Side-chain swaps in a minibinder against a chemoreceptor zinc-binding domain

The target was a chemoreceptor zinc-binding domain-containing protein from Campylobacterota.

Target sequence: MLSKATIIQELNSAKIAHMRWVKRADHLITGLPVDKEFIPLEPTTCGFGRWLYGEIGQQLRIEDAFKSIIEQIEFHHDSLHDVYGEIYKIFFIIPEKRSFLHKILTFNSKEVTKQEMEKARKYFISLQSTSTELITLLDKLEAAVKTFDGSSSTRPMSMLKRA

Starting binder: LPAAVRGMSPAEFERFVRALARGNAREVLEDIRSGRLSMASVPAIYMEVRRRYGYETARRVRRTMLDMA

In silico complex, binder last:
Amino acid sequence: MLSKATIIQELNSAKIAHMRWVKRADHLITGLPVDKEFIPLEPTTCGFGRWLYGEIGQQLRIEDAFKSIIEQIEFHHDSLHDVYGEIYKIFFIIPEKRSFLHKILTFNSKEVTKQEMEKARKYFISLQSTSTELITLLDKLEAAVKTFDGSSSTRPMSMLKRA
Amino acid sequence: LPAAVRGMSPAEFERFVRALARGNAREVLEDIRSGRLSMASVPAIYMEVRRRYGYETARRVRRTMLDMA
Repeated sequence: MLSKATIIQELNSAKIAHMRWVKRADHLITGLPVDKEFIPLEPTTCGFGRWLYGEIGQQLRIEDAFKSIIEQIEFHHDSLHDVYGEIYKIFFIIPEKRSFLHKILTFNSKEVTKQEMEKARKYFISLQSTSTELITLLDKLEAAVKTFDGSSSTRPMSMLKRA
Repeated sequence: LPAAVRGMSPAEFERFVRALARGNAREVLEDIRSGRLSMASVPAIYMEVRRRYGYETARRVRRTMLDMA
């Protein structure tokens, strides 16, 4: 059963998860430890992405009150993944598939040139900017969900219930 | 969809997208200068490109449109 509380919980979880990604990028640039965990470069494969592009996200897009906000969220979420991926490529060797030796190399960071570090710092500024936009939009969607009155919906069966 | 692209035939939209994906922003810049297109329309154009042509094409289009800024 889909409820306002469940939607709001997922939005808050998304904010936390993506702020963690920004923190990890900051650690990469400043030389602090990071876990060597697989980073989902495709926006549809992270936990929020599976929620956003799945059935719940599709149902929310039916409502005019949410459609524009969700489109902006998708744009900035996709941009966040893209920029994060560029930072990741600077610090880690991405295998071209196939070679056993390539798999070994992907577990190690590479030495980063001064030019690459400057590029990473510029990408990080973009990452912070798009993260700020995404968080603002998630807050805006949360507020819209909290105030949503299902009695004005043209959909015969609303997935949202009053609190 | 923004009004500027809403009236495009499928072939016109594909040509528009193909130019942007190659990094050619000339038509978009002309549309912005003439008022036919607003930068506020970028998210909607991006989402339509992603829907029709997939993430990789849309990523290239997004980068070209953002490089104009």

All structures and changes in binding described here were computational predictions, and none was checked by experiment.

1. The first variant changed binder tyrosine 46 to asparagine and arginine 63 to valine. Its predicted binding trailed that of the starting binder, which remained the working design. In helix 3, Tyr46 had rested against target Phe75 and hydrogen-bonded to target Asp78. In helix 4, Arg63 had formed salt bridges with target Asp82 and Glu86. The variant could not be placed reliably, but losing the aromatic ring, the positive charge or both was a plausible cost.

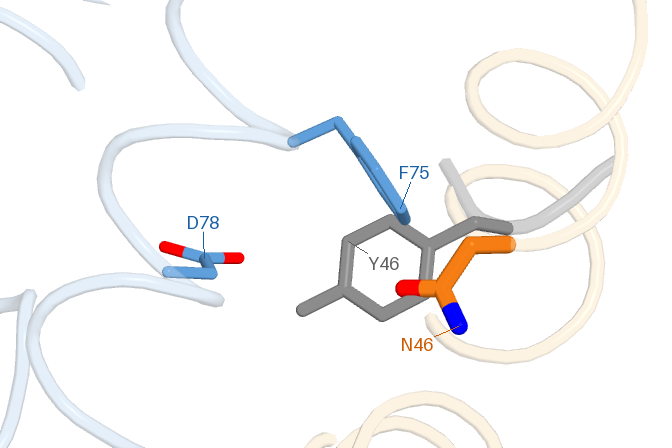
Tyrosine 46 to asparagine, with the old side chain in gray, the new one in orange, and target Phe75 and Asp78 in blue. Here and below, any dashes link polar atoms that lie close in one sampled model; the text goes by what most predictions agree on, which may be fewer bonds.

2. Swapping binder alanine 40 to glutamate had essentially no expected effect on affinity. Neither side chain made a lasting contact with the target from this loop position, which probably explained why the added charge mattered so little. The swap was not kept.

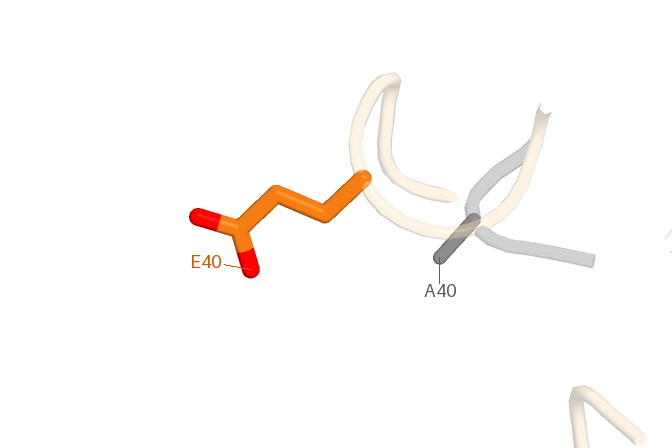
Alanine 40 to glutamate, with no target residue near enough to draw.

3. Introduced into helix 4 of the working design, arginine 59 to leucine impaired predicted binding and was dropped. Arg59 had lain against target Asp82. No dependable model of the variant emerged, although a hydrocarbon side chain would generally suit an acidic neighbor less well than arginine would.

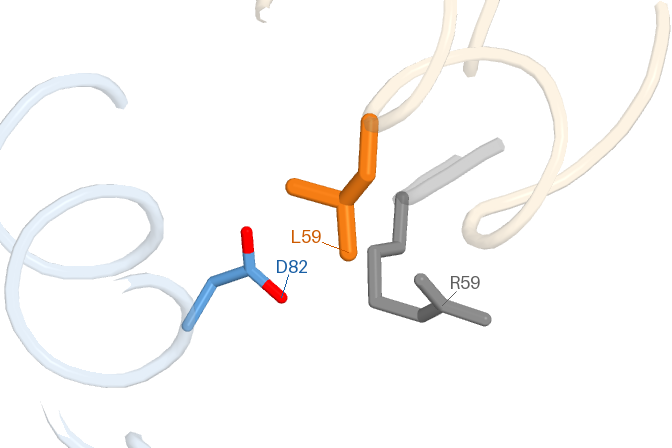
Arginine 59 to leucine, beside target Asp82.

4. For valine 42 to alanine, in binder helix 3, the computed verdict was greatly improved binding, and this variant became the working design. Both residues touched target Phe75, so the contacts alone did not explain the gain. Possibly the smaller methyl group let the helix settle more comfortably against the ring than branched valine had.

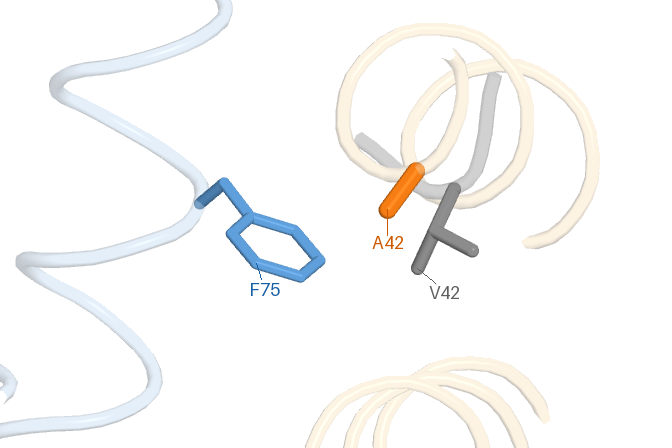
Valine 42 to alanine, beside target Phe75.

5. Changing binder alanine 42 to leucine and leucine 66 to phenylalanine was predicted to destabilize the complex severely, and neither swap was kept. Ala42 and Leu66 had met target Phe75 from helices 3 and 4, respectively. Enlarging both may have crowded that ring, but the variant's placement was uncertain and the two effects could not be separated.

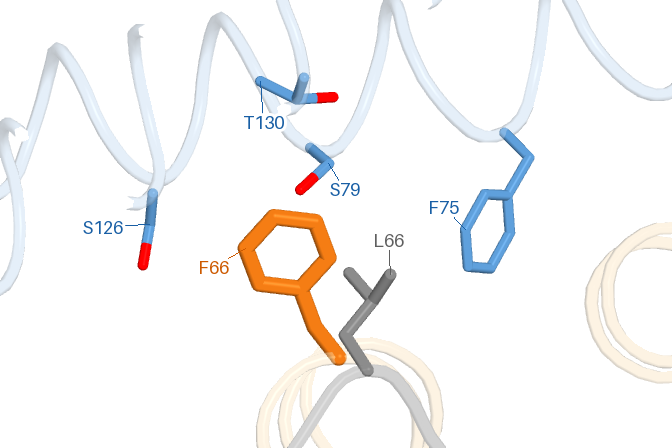
Leucine 66 to phenylalanine, with target Phe75, Ser79, Ser126 and Thr130.

6. The variant combining alanine 40 to glutamate with methionine 47 to histidine was a better binder by prediction, and both swaps entered the working design. In helix 3, Met47 had leaned on target Glu71 and Glu74. His47, whose ring can both donate and accept hydrogen bonds, formed them with target Arg61 and Glu74, while binder Tyr46 gained contact with that same glutamate. Binder Glu40 still had no steady partner and had been neutral alone, so histidine was the likelier source of the gain.

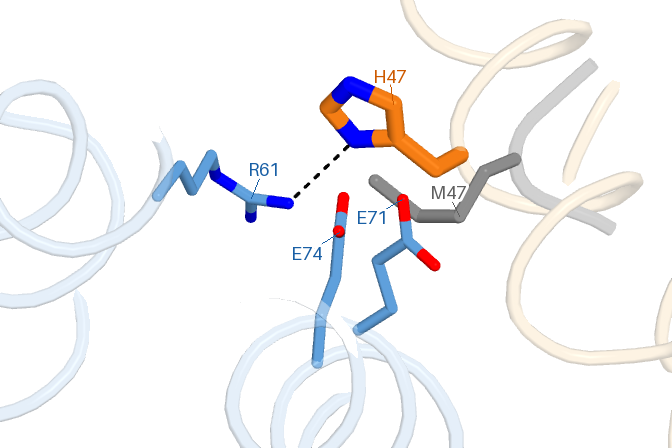
Methionine 47 to histidine, with target Arg61, Glu71 and Glu74.

7. With binder histidine 47 to arginine and tyrosine 55 to glutamine, modelled binding fell far behind that of the working design, which was retained. Arg47 formed a salt bridge with target Glu74 but brought its positive charge near target Arg61. In helix 4, Gln55 only grazed target Pro43 and Asp78, against which the tyrosine had packed. Charge repulsion and lost packing could each have contributed.

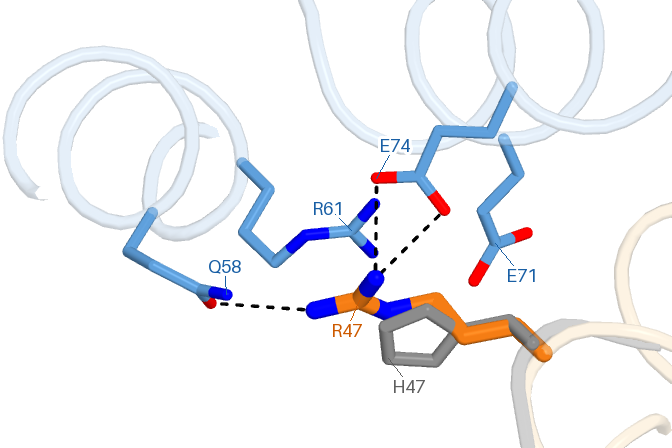
Histidine 47 to arginine, with target Gln58, Arg61, Glu71 and Glu74.

8. The predicted effect of tyrosine 55 to phenylalanine and leucine 66 to glutamine, both in binder helix 4, was beneficial, and the pair was carried forward. Lacking the hydroxyl, Phe55 left target Asp78 and nestled against target Pro43, Thr44 and Tyr53. Gln66 preserved the contact with target Phe75 while its amide added a hydrogen bond to target Ser79. Elsewhere, binder Met39 reached target Phe75, and binder Arg50 lost its salt bridge to target Asp78. This variant alone could not apportion the gain.

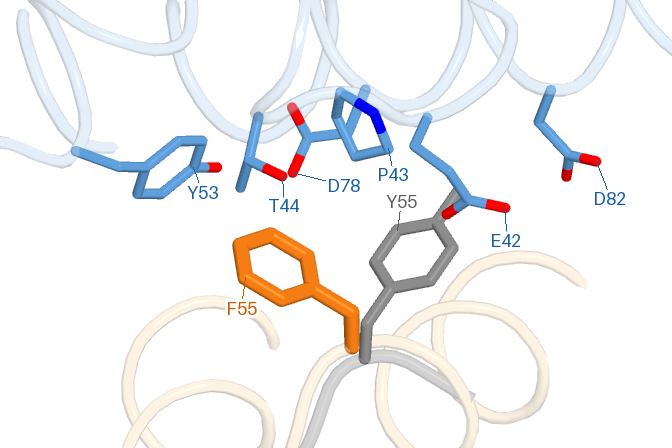
Tyrosine 55 to phenylalanine, with target residues including Pro43, Thr44, Tyr53 and Asp78.

9. Swapped into the working design, alanine 42 to valine and arginine 62 to valine sharply impaired computed binding and were discarded. In helix 4, Arg62 had stretched along target Phe75, Asp78 and Ser79 and paired with target Asp82. The variant gave no trustworthy arrangement, but valine lacked arginine's reach and charge, and the swap at position 42 reversed an earlier large gain.

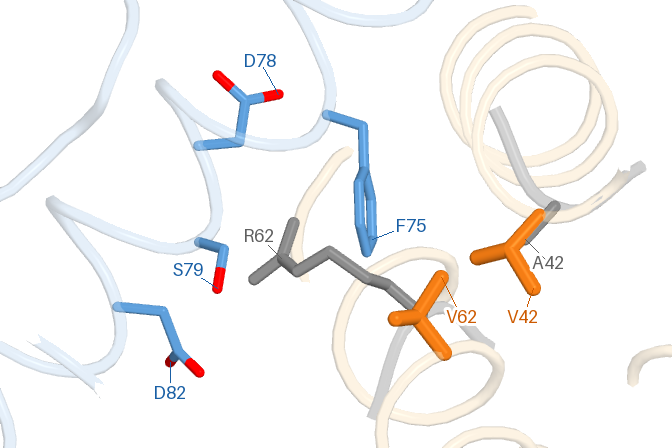
Arginine 62 to valine and alanine 42 to valine, with target Phe75, Asp78, Ser79 and Asp82.

10. For proline 43 to leucine and tyrosine 46 to valine in binder helix 3, the verdict was much worse predicted binding, and the working design stood. Binder Pro43 had fitted against target Glu71, Gln72 and Phe75. Tyr46 had covered target Glu74, Phe75 and Asp78, hydrogen-bonding to the last. The new contacts could not be established, but leucine may have been too bulky, and valine offered neither ring nor hydroxyl.

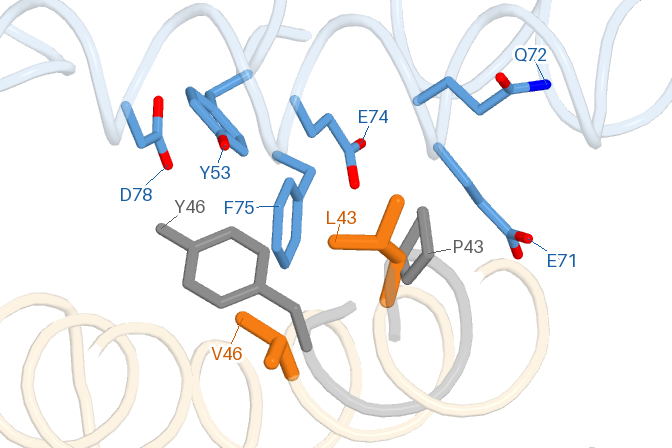
Proline 43 to leucine and tyrosine 46 to valine, overlaid on the earlier design's pose, with target residues including Glu71, Gln72, Glu74, Phe75 and Asp78.

11. Changing binder alanine 42 to serine and histidine 47 to phenylalanine strongly destabilized the modelled complex, so both were left out. Ala42 had touched target Phe75, while His47 in the working design lay against target Arg61 and Glu71 and hydrogen-bonded to target Glu74. How the variant sat was unclear. Serine may have been too polar for its aromatic neighbor, and phenylalanine could not supply histidine's hydrogen bond.

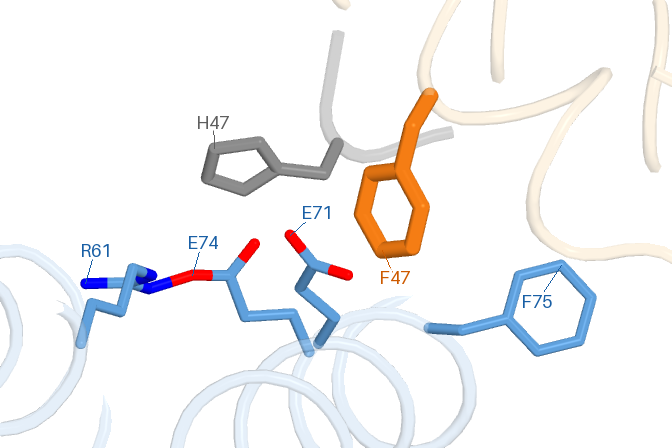
Histidine 47 to phenylalanine, with target Arg61, Glu71, Glu74 and Phe75.

12. The variant carrying alanine 44 to asparagine and histidine 47 to asparagine was predicted to be a far poorer binder and was set aside. Position 44, in helix 3, only brushed target Glu71 before and after. Asn47 hydrogen-bonded to target Glu74 and the backbone of target Glu71, but lacked histidine's contact with target Arg61, and binder Tyr46 lost touch with target Glu74. Hydrogen bonding alone was apparently insufficient, although either swap could have caused the loss.

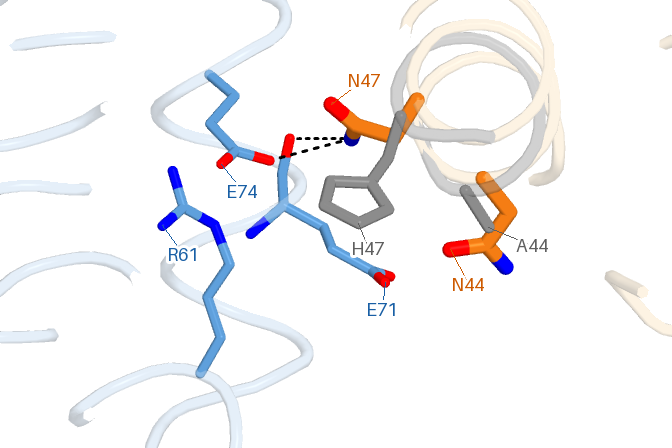
Histidine 47 to asparagine and alanine 44 to asparagine, with target Arg61, Glu71 and Glu74.

13. With binder glutamine 66 to methionine, expected binding fell short of the working design's, and glutamine stayed. Met66 still met target Phe75 but gave up the hydrogen bond to target Ser79. This single swap suggested that glutamine's polar tip was useful in addition to its packing.

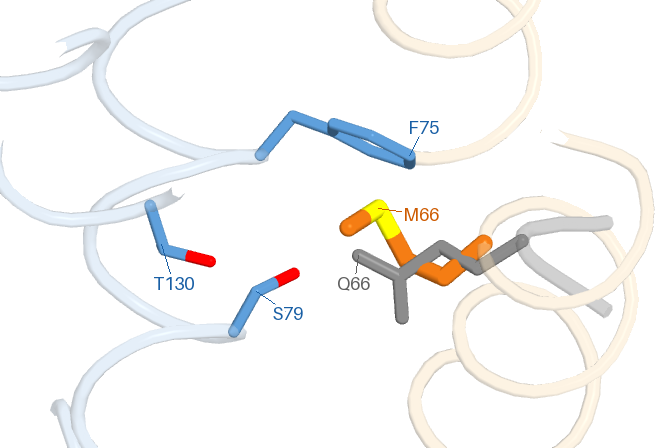
Glutamine 66 to methionine, with target Phe75, Ser79 and Thr130.

14. Swapping binder alanine 44 to leucine was detrimental to predicted affinity, and alanine was retained. Leu44 remained at the fringe of target Glu71. Binder Met39 lost contact with target Phe75, and binder Pro43 with target Glu71, although binder Arg50 gained a salt bridge to target Glu74. The larger side chain may have disturbed nearby packing while adding little of its own.

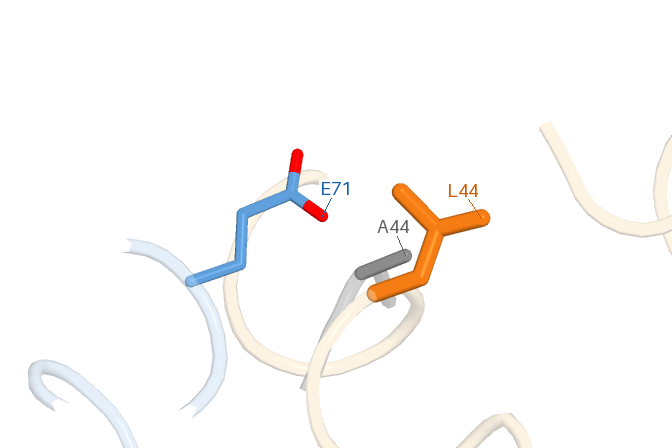
Alanine 44 to leucine, beside target Glu71.

15. Placed in the working design, proline 43 to methionine and phenylalanine 55 to arginine greatly weakened modelled binding and were not adopted. Binder Pro43 had sat against target Glu71, Gln72 and Phe75, and binder Phe55 against target Pro43, Thr44 and Tyr53. The variant's geometry was unresolved, but long, flexible chains probably fitted these sites less well than the rings had.

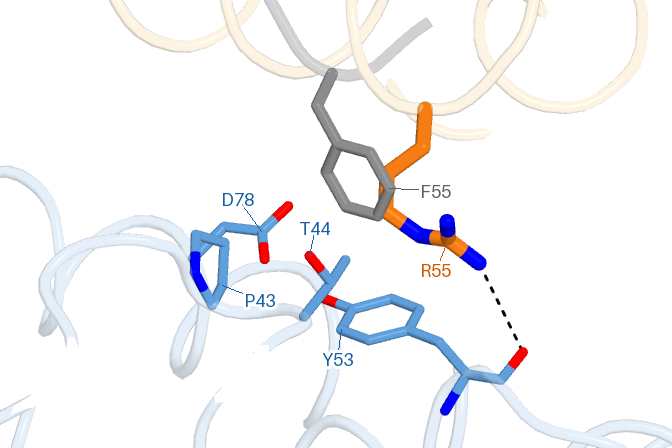
Phenylalanine 55 to arginine, with target Pro43, Thr44, Tyr53 and Asp78.

16. For binder arginine 62 to lysine and arginine 63 to aspartate, the computed verdict was much weaker binding, and the pair was rejected. Both arginines had formed salt bridges with target Asp82, and Arg63 also with target Glu86. No reliable complex was obtained, but an aspartate facing those acids would probably have been repelled.

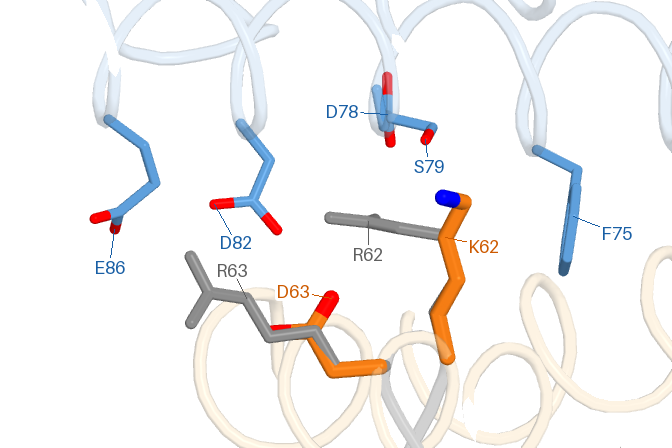
Arginine 62 to lysine and arginine 63 to aspartate, overlaid on the earlier design's pose, with target Phe75, Asp78, Ser79, Asp82 and Glu86.

17. On its own, binder arginine 62 to lysine was predicted to destabilize the complex, and arginine was kept. Lys62 preserved arginine's contacts and added a salt bridge to target Asp78, as did binder Arg59, but binder Tyr46 lost its hydrogen bond to that aspartate. The extra charge pairs apparently did not make up for that bond or for arginine's broad, flat end group. The loss was smaller than in the preceding variant, implying that Asp63 had done additional harm there.

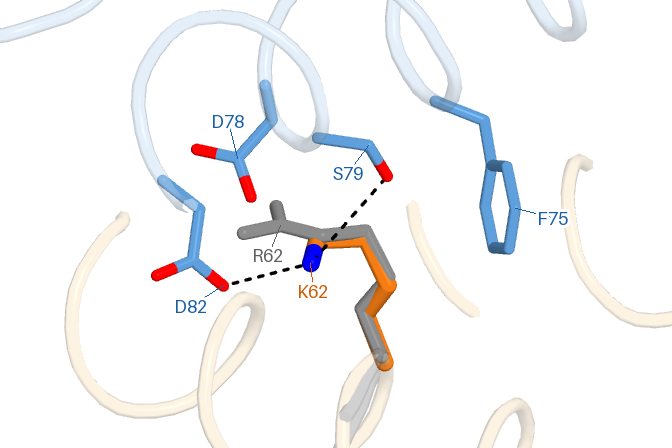
Arginine 62 to lysine, with target Phe75, Asp78, Ser79 and Asp82.

The best design was variant 8, which had a confidently modelled interface and was predicted to bind far better than the starting binder. It carried alanine 40 to glutamate, valine 42 to alanine, methionine 47 to histidine, tyrosine 55 to phenylalanine and leucine 66 to glutamine.

Final binder: LPAAVRGMSPAEFERFVRALARGNAREVLEDIRSGRLSMESAPAIYHEVRRRYGFETARRVRRTMQDMA

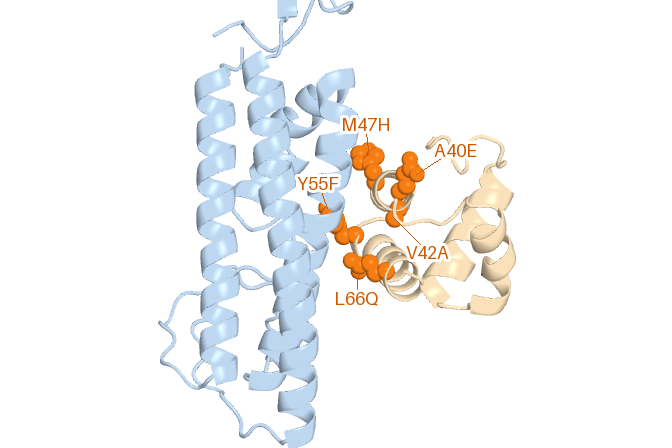
The final complex, with the target in pale blue, the binder in pale orange and the side chains that differ from the start as orange spheres.

The predictions favored a binder that surrounded target Phe75 with Met39, Ala42, Pro43, Tyr46, Arg62 and Gln66. A small side chain at binder position 42 gave the clearest gain, and Tyr46 and Gln66 combined packing with hydrogen bonds to target Asp78 and Ser79, respectively. Around this center, the models preferred histidine at position 47 between target Arg61 and Glu74, a nonpolar aromatic ring at 55 against target Pro43, Thr44 and Tyr53, and arginines at 59, 62 and 63 facing the acidic patch of target Asp82 and Glu86.

Single swaps argued against extra bulk at binder positions 42 and 44, replacing Arg59 with leucine or Arg62 even with lysine, and removing the amide at 66. Paired swaps, less decisively, argued against replacing binder Pro43 or Tyr46, and against placing a positive charge at 47 or a negative one at 63, where each would face like charge on the target.